Binder design against a GumN family protein

Target, a GumN family protein from Colwelliaceae: MKIRNLIAVVSLFSVAFASQAQAPVWQVSKKGNTVYIGGTVHVLSANDYPLPAAFAQAYQKSSVLVFEMDMSKAQTPEFQQQMLTKMTYQDGRTYADELKPETVTKLNKYMQEKGLPVGNLQMFKPSMLSVTLTMIELQRLGLGGTGVDAFYNTKGLSDKKSFKYLELPEQQIDYLANMGKGYEDELIHYTLDDMAKLPTVMQQMKGAWRVGNNQELYNIAAKEWQQSFPTSYNQLIVERNNNWLPEIEAYFANAEVEFVLVGALHLVGNDGVLAQLKKKGYSITQL
Starting design, a 91-residue minibinder: DDDDDDDDDEEEELEELLDLLEELFDLLKLFLKNFDEDNDEEVMAEFIEVFLEFLKALENEIDEEIKKEYMRRFLRIFPIFFFFFYFRFIS

Modelled complex:
């Protein structure tokens, strides 16, 4: 009696542990048709490879790769002119004309402490400046590297996969140009205040991402953003997800199997693509 | 009382700015060619290093017309790299 009951209890614990989720890749199904969705991060180094095996599994079962944007179309003179026009002042104004004096003082002090030539960056609009300062800090910390989507774009070309894209380059320019619009001071303060946390947050994000812990990834990287800058979060996450959803749903119209690779923050939270597909009755299994 | 050193110094400063711009352009082309490959991290890091060096060299330039011209040339290079970085890390 007691030995047989002990064996049954141990077996139940073993089964429970075997069912734990392992990767940021999901199989989504409706009416027998399947699409894979993987979350990407852009701060991987060679030490982060090989990727979780589920990426290769989804890739091998898929005939079509879906990325956010076709970067080859971001290299035209027209694209360059749009970037310049939308991200810099063309009329002699500077960011001091849009930021409060207190914000300008804090920003200029930060740049001077970092050895950056304040005068050479004055024509950058606050959104461009925010990203540029983050870029410089990430490079100083050694947090640059090949992302998951770049890895699979290269592999897909070599294997002659078909490609689809969720956005046009012009849409990405508009999202970037509108980042912090109407809230420029808050954007700059947030950028500067979070620089010291950047190494810790990035390591925590990579850890949560690698095992597909979307609740933890939301708590680390999205919760404070959504609470403190709801307009920016809505523009860069929620509205984009809502625009993508009809395109992703159309992939279920036939037996062709797509592998959708999007930034991991688009998959977390109540406004994430996975939550939205679940609400629409799709079956979702994490791999 | 020969001021040939001033002419030589100005020519060397202009040559440094031109060399840095050419390096930025070459690194941008290499980065865009390799964007879909595994080893773009080193090119990206080098671009940022040269970008910062160019900004520092430009700050040292006294002639405002030269500053404006070289900033104009830089702005033909940097926004493309900036967008690819933004897409890589922010989108």
């Amino acid at each position: 009696m007691k030995i047989r009951n002990l064996i049954a209890v141990v077996s139940l614990f073993s089964v429970a542990f075997a069912s734990q989720a392992q990767a940021p890749v999901w199989q989504v199904s409706k009416k027998g048709n399947t699409v894979y969705i993987g979350g990407t991060v852009h701060v991987l180094s060679a030490n982060d490879y090989p990727l979780p095996a589920a990426f290769a599994q989804a890739y091998q079962k898929s005939s079509v790769l879906v990325f956010e944007m076709d970067m080859s179309k971001a290299q035209t003179p027209e694209f360059q002119q749009q970037m310049l026009t939308k991200m810099t002042y063309q009329d002699g104004r500077t960011y001091a004309d849009e930021l409060k004096p207190e914000t300008v003082t804090k920003l200029n002090k930060y740049m001077q402490e970092k050895g950056l030539p304040v005068g050479n960056l004055q024509m950058f609009k606050p959104s461009m400046l925010s990203v540029t300062l983050t870029m410089i800090e990430l490079q100083r910390l050694g947090l640059g590297g090949t992302g998951v989507d770049a890895f699979y774009n290269t592999k897909g070309l070599s294997d002659k996969k078909s490609f689809k894209y969720l956005e046009l380059p012009e849409q990405q320019i508009d999202y970037l140009a509108n980042m912090g619009k109407g809230y420029e001071d808050e954007l700059i303060h947030y950028t500067l205040d979070d620089m010291a946390k950047l190494p810790t947050v990035m390591q925590q994000m990579k850890g949560a991402w690698r095992v597909g812990n979307n609740q933890e990834l939301y708590n680390i990287a999205a919760k404070e953003w959504q609470q403190s800058f709801p307009t920016s979060y809505n523009q860069l996450i929620v509205e984009r997800n809502n625009n993508w959803l009809p395109e992703i749903e159309a992939y279920f119209a036939n037996a062709e199997v797509e592998f959708v690779l999007v930034g991991a923050l688009h998959l977390v939270g109540n406004d994430g693509v996975l939550a939205q597909l679940k609400k629409k009755g799709y079956s979702i299994t994490q791999l | 009382d020969d001021d040939d050193d001033d002419d030589d110094d100005e020519e060397e400063e202009l040559e440094e700015l031109l060399d840095l711009l050419e390096e930025l352009f070459d690194l941008l082309k290499l980065f865009l060619k390799n964007f879909d490959e595994d080893n773009d991290e080193e090119v990206m890091a080098e671009f940022i290093e040269v970008f910062l060096e160019f900004l520092k060299a430009l700050e040292n330039e006294i002639d405002e017309e030269i500053k404006k011209e070289y900033m104009r040339r830089f702005l033909r290079i940097f926004p493309i790299f900036f967008f690819f970085f933004y897409f890589r890390f922010i989108s």

All structures here are models, and whether a mutation strengthens, weakens or spares binding is a computed verdict, not a laboratory measurement.

1. The first mutant changes three residues of the binder's third helix: Phe81→Leu, Phe85→Trp and Phe87→Ile. In the starting design, Phe81 packs against the target's Met135, Phe85 against Met135 and Leu138, and Phe87 against Glu68, Met69 and Met71. All three replacements are still hydrophobic. Is that enough to preserve the fit?
Result: No, the mutant scores far below the starting design, which remains the best design so far. The model no longer places the binder with confidence, so no new contacts can be read. One plausible reason is that the changes in side-chain size disturb a closely packed surface, but the three mutations come together and none can be singled out.

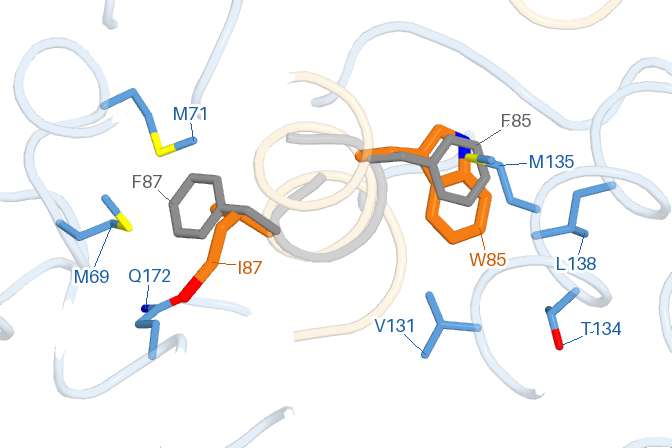
The mutations Phe87→Ile and Phe85→Trp near target residues Met69, Met71, Met135 and Leu138, with the old side chains gray, the new ones orange and the target's residues blue. Only one of the repeated predictions is pictured each time, with dashes for its possible hydrogen bonds; the discussion ignores those that don't recur across predictions.

2. Now a single mutation in the same helix, Phe82→Leu. Phe82 lies against the target's Met83, Met128, Val131 and Leu176. What happens when an aromatic ring gives way to a smaller, branched side chain?
Result: Computed binding goes up, and Leu82 is carried forward in the best design so far. Leu82 keeps Met128 and Val131, gives up Met83 and Leu176, and meets Thr132. Nearby, the binder's Pro79 now packs on Met83 and Met128, while Phe83 loses Ala74 and Phe89 loses Gly144. Leucine is still nonpolar, which suits this methionine-rich patch, though the contacts alone don't show why it should surpass phenylalanine.

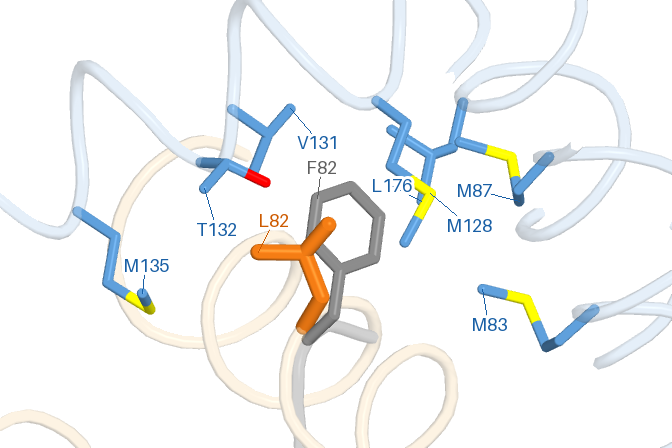
The mutation Phe82→Leu beside target residues Met83, Met128, Val131, Thr132 and Leu176.

3. Leu75 sits near the start of the contact face of helix 3 and packs on the target's Leu84. The next mutant carries Leu75→Glu. Can this spot take a negative charge?
Result: By the score it is far inferior, and the best design so far stands. No trustworthy placement emerges, so there are no new contacts to describe. The likely reason is that a charged carboxylate is a poor partner for leucine, which offers it nothing polar in return.

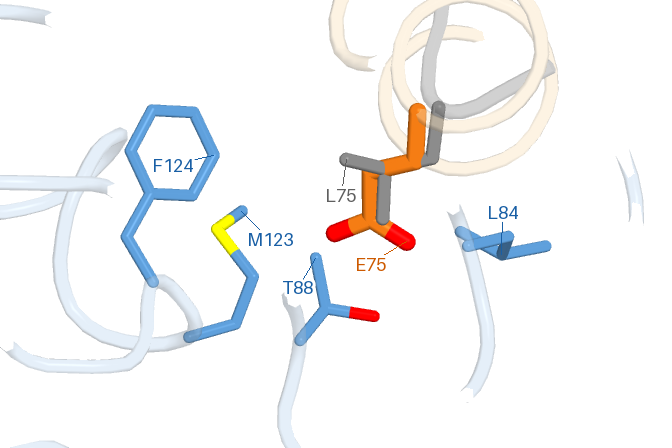
The mutation Leu75→Glu and the surrounding target residues Leu84, Thr88, Met123 and Phe124.

4. This mutant combines Glu41→Asp, in the loop between helices 1 and 2, with Ala45→Gly and Phe51→Trp, both in helix 2. Glu41 packs on the target's Gly145, Ala45 makes only light contact with Gln139 and Leu143, and Phe51 packs on Thr132, Met135 and Ile136. Do a shorter acid, a bare glycine and a larger ring work together?
Result: The trio is predicted to diminish binding greatly, so none of it is kept. Asp41 packs on Gly144, and its backbone hydrogen-bonds to Gln139. Gly45 keeps only a faint touch on Gln139, and Trp51 holds Thr132 and Ile136 but loses Met135. Farther off, the binder's Asp36 loses its contacts with Asn153 and Thr154. Glycine may loosen the helix, but the effects can't be separated.

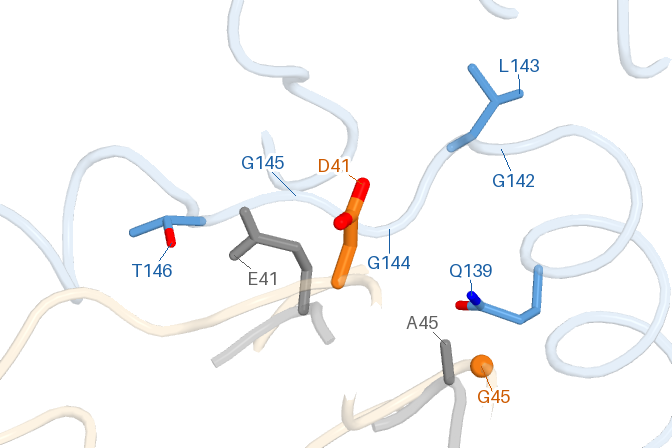
The mutations Glu41→Asp and Ala45→Gly near target residues Gln139, Leu143, Gly144 and Gly145.

5. Position 41 comes up again, this time alone: Glu41→Asn. The glutamate packs on the target's Gly145. What does a neutral amide do in place of an acid?
Result: The mutant scores above its predecessor, so Asn41 joins Leu82 in the best design so far. The asparagine side chain now hydrogen-bonds to the backbone of Gly145. A likely reason is that the amide offers polar contact to this glycine-rich stretch without bringing a negative charge.

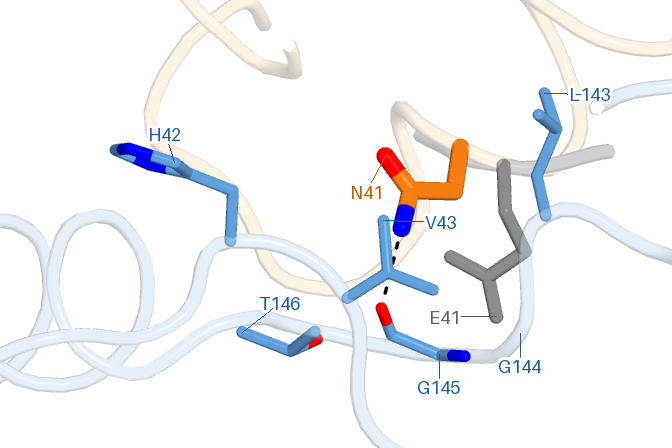
The mutation Glu41→Asn near target residues Leu143, Gly144, Gly145 and Thr146.

6. Three mutations, one on each helix: Glu37→Met, Glu59→Val and Phe78→Met. Glu37 only grazes the target's Thr154, Glu59 packs on Pro117, and Phe78 packs on Phe124, Met128, Thr132 and Met135. Do two fewer charges make up for one lost ring?
Result: They don't: computed binding goes down sharply, and the best design so far is unchanged. With no reliable placement, the new contacts are unknown. Losing the aromatic ring at 78 may matter, since it touches the most target residues of the three, but this mutant can't prove it.

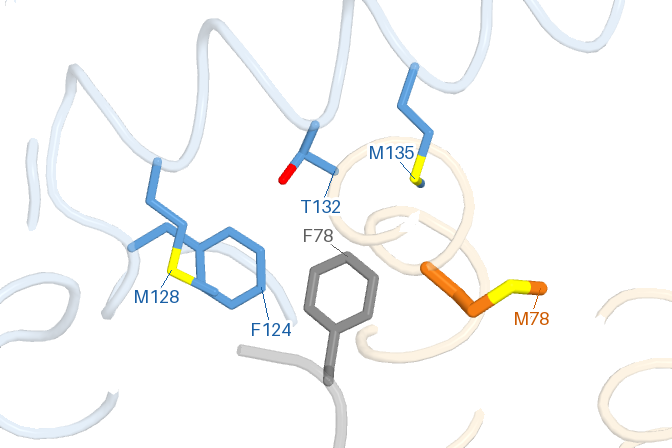
The mutation Phe78→Met, laid onto the earlier design's pose, near target residues Phe124, Met128, Thr132 and Met135.

7. Another trio: Ala45→Phe in helix 2, Met71→His in helix 3 and Ser91→Tyr at the binder's very end. Ala45 contributes a backbone hydrogen bond to the target's Gln139, Met71 packs on Asn120 and Met123, and Ser91 hydrogen-bonds to Gln172 and Arg240. Is there space for two added rings and a more polar residue at 71?
Result: The mutant is far inferior by the score and is set aside. Again the model gives no dependable placement. Added bulk at 45 and 91 could crowd the interface, but with three mutations at once that remains a guess.

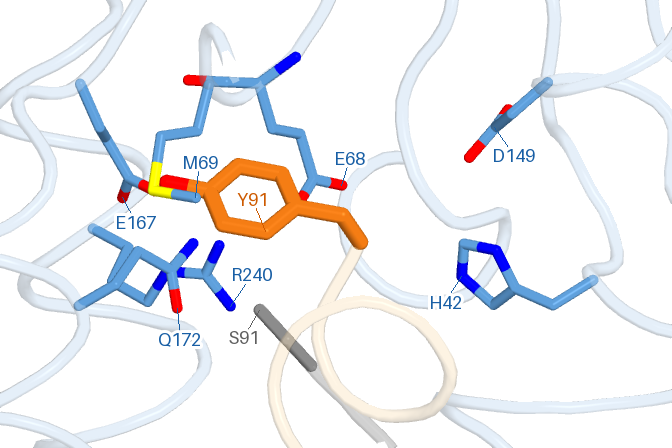
The mutation Ser91→Tyr, laid onto the earlier design's pose, near target residues Glu68, Gln172 and Arg240.

8. Asp38, in the loop after helix 1, touches the target through a backbone hydrogen bond to Thr146. The mutation is Asp38→Tyr. Does a large aromatic side chain find something to hold here?
Result: It finds partners, yet predicted binding is about level, and the best design so far keeps Asp38. Tyr38 packs on Thr146, Phe151 and Thr154, and its backbone hydrogen bond moves to Thr154. The new packing perhaps only offsets what is lost; the contacts don't settle it.

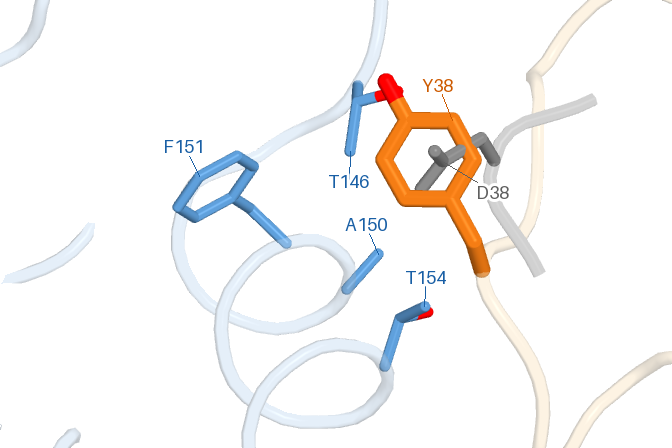
The mutation Asp38→Tyr, with the old binder laid onto the new pose, near target residues Thr146, Phe151 and Thr154.

9. Three aromatic residues arrive together: Asp36→Tyr in helix 1, with Tyr86→Trp and Phe87→Tyr in helix 3. Asp36 hydrogen-bonds to and packs on the target's Asn153, and its backbone bonds to Thr154. Tyr86 packs on Val131 and Leu176, and Phe87 on Glu68, Met69, Met71 and Gln172. Does this set improve the fit?
Result: It is predicted to boost binding, and all three mutations are carried forward alongside Leu82 and Asn41. Tyr36 keeps the packing on Asn153 and the backbone bond, and adds Met71 and Ala150. Trp86 keeps both partners, adds Tyr175, Met179 and Leu236, and hydrogen-bonds to Gln172. Tyr87 keeps Met69 and hydrogen-bonds to its backbone. The binder's Asn39 also gains hydrogen bonds to Thr146. Broader aromatic packing may explain the gain, but the credit is shared.

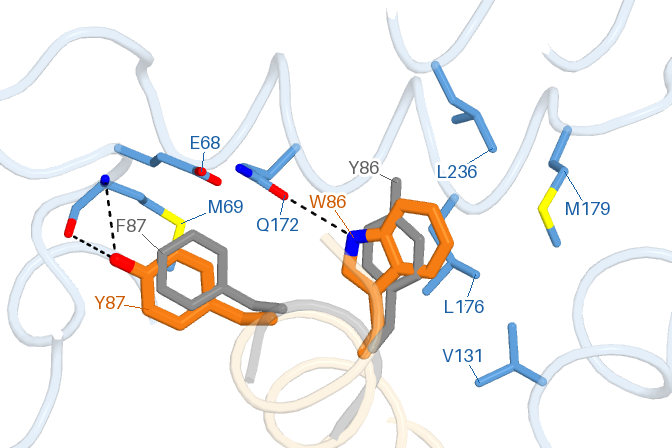
The mutations Tyr86→Trp and Phe87→Tyr near target residues Met69, Val131, Gln172, Leu176, Met179 and Leu236.

10. Tyr87→Phe takes one of those mutations back by itself. Tyr87 packs on the target's Met69 and hydrogen-bonds to its backbone. How much does the hydroxyl group matter?
Result: Very little, by this prediction: the two designs come out nearly even, and the best design so far keeps Tyr87. Phe87 still packs on Met69 without the hydrogen bond. The shared aromatic ring probably does most of the work here.

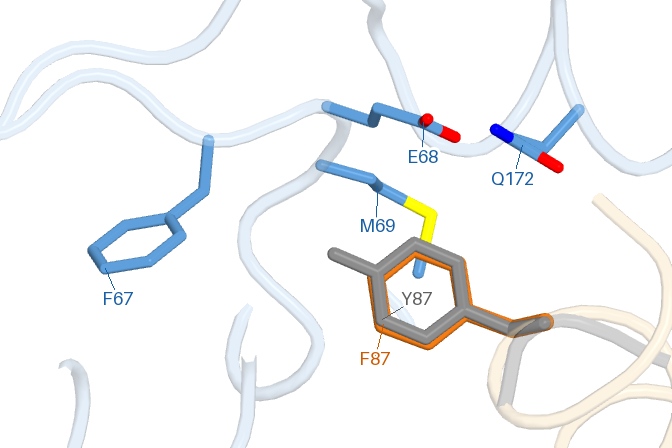
The mutation Tyr87→Phe near target residues Phe67, Glu68, Met69 and Gln172.

11. Near the end of helix 3, Phe89 packs on the target's Val43 and Leu143. The mutation is Phe89→Arg. Can a long, positively charged side chain take over?
Result: The mutant scores below the best design so far, which stays in place. Arg89 hydrogen-bonds to the backbone of Leu143 and packs on Gly144, but its packing on Val43 and Leu143 is gone. The binder's Asn39 also loses its hydrogen bonds to Thr146. A charge probably suits this nonpolar contact less well than a ring does.

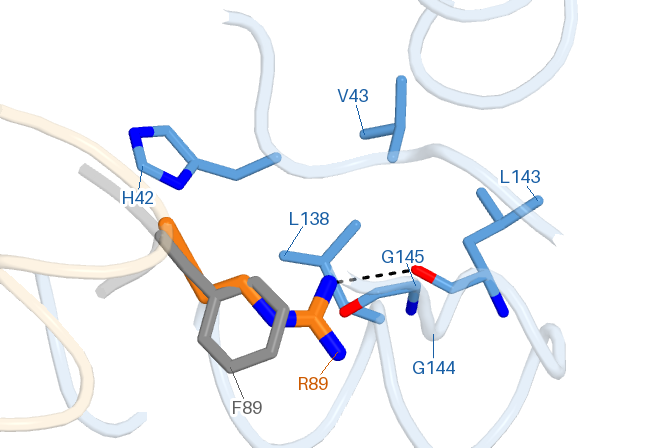
The mutation Phe89→Arg near target residues Val43, Leu143, Gly144 and Gly145.

12. This mutant joins Leu75→Val and Phe83→Thr, in helix 3, to Ser91→Asn at the end of the chain. Leu75 lightly touches the target's Leu84, Thr88, Met123 and Phe124. Phe83 packs on Met69, Phe79, Met83, Gln172 and Ile173. Ser91 hydrogen-bonds to Glu68, Gln172 and Arg240. Can smaller side chains in the helix hold on?
Result: Computed binding goes down by a large margin, and nothing is kept. Val75 packs on Leu84. Thr83 retains Phe79 and Met83 but loses Met69, Gln172 and Ile173. Asn91 keeps its side-chain hydrogen bonds, while its backbone bonds to His42 instead of Arg240. The lost packing at 83 is a reasonable suspect, not a proven cause.

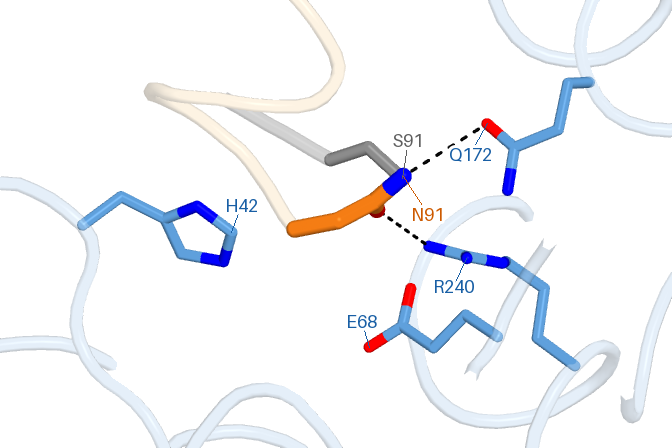
The mutation Ser91→Asn near target residues His42, Glu68, Gln172 and Arg240.

13. Phe84, in helix 3, packs on the target's Met71 and Ala74. The mutation is Phe84→Arg. Does charge fare any differently here?
Result: The mutant is inferior by the score, and Phe84 stays in the best design so far. Arg84 still packs on Met71 but drops Ala74, and Asn39 again loses its hydrogen bonds to Thr146. The probable reason is that methionine and alanine give a positive charge no good partner.

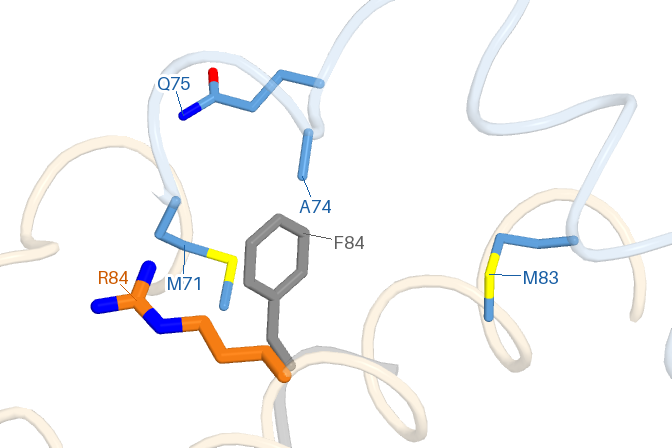
The mutation Phe84→Arg near target residues Met71, Ala74, Gln75 and Met83.

14. In helix 2, Leu58 packs on the target's Asn120. The mutation is Leu58→His. Would a more polar ring suit a polar neighbor?
Result: It is predicted to diminish binding severely, and the best design so far holds. His58 makes no lasting contact with the target. Elsewhere the binder's Glu49 gains a salt bridge to Arg140, but Phe35 loses Met71 and Tyr36 loses Ala150. Histidine's greater polarity may fit poorly here, though one lost contact hardly accounts for so large a drop.

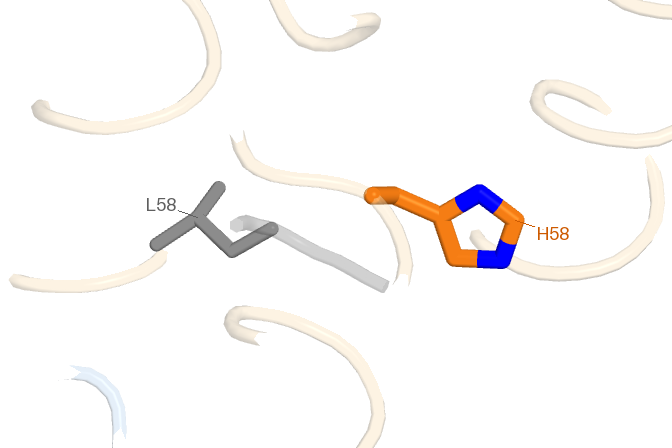
The mutation Leu58→His, with the old binder laid onto the new pose and no target residue close enough to be drawn.

15. Ser91→Asn returns, now by itself. Ser91 hydrogen-bonds to the target's Glu68, Gln172 and Arg240, and its backbone also bonds to Arg240. What does the longer amide do alone?
Result: Predicted binding is essentially unchanged, and Ser91 is retained. Asn91 keeps the side-chain hydrogen bonds, and its backbone bond passes from Arg240 to His42. Both side chains are small and polar, which likely explains why they are interchangeable.

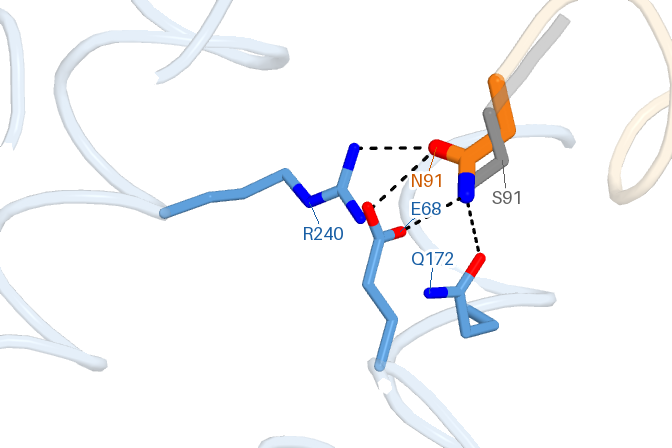
The mutation Ser91→Asn near target residues Glu68, Gln172 and Arg240.

The best design overall is the mutant from paragraph 9, with Asp36→Tyr, Glu41→Asn, Phe82→Leu, Tyr86→Trp and Phe87→Tyr. It scores far above the starting design.

Final design: DDDDDDDDDEEEELEELLDLLEELFDLLKLFLKNFYEDNDNEVMAEFIEVFLEFLKALENEIDEEIKKEYMRRFLRIFPIFLFFFWYRFIS

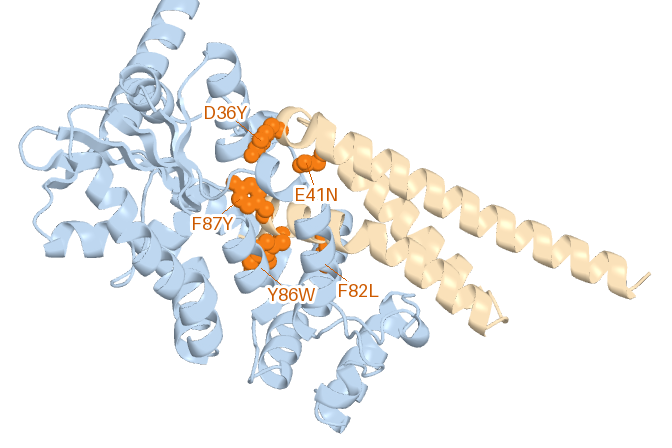
The whole final complex, with the target pale blue, the binder pale orange and the side chains that differ from the start shown as orange spheres.

What does this target want from a binder? The predictions favor a third helix rich in nonpolar side chains, set against the target's methionines, leucines and valines. Phe84 and Phe89 are best left aromatic, since arginine lowers the score at either one. Leucine suits position 82 better than phenylalanine does. Position 87 accepts tyrosine or phenylalanine about equally. Trp86 and Tyr36 make broad contacts in the best design, but they arrive together, so their separate worth is unknown.

Leu75 should not become glutamate, and Leu58 should not become histidine; each mutation alone is predicted to be very costly. Valine at 75 appears only within a failing trio, so it remains unresolved. The same doubt covers the mutations at 37, 45, 51, 59, 71, 78, 81, 83 and 85: their mutants score far lower, but always as groups. Keeping the original residues there is the cautious choice.

At the edges, modest polar groups serve well. Asparagine at 41 is favored over glutamate near the target's glycines, and position 91 takes serine or asparagine equally. Position 38 tolerates tyrosine without predicted benefit, a reminder that more contact need not mean stronger computed binding. Above all, the predictions advise against placing charge where the binder meets the target's nonpolar surface.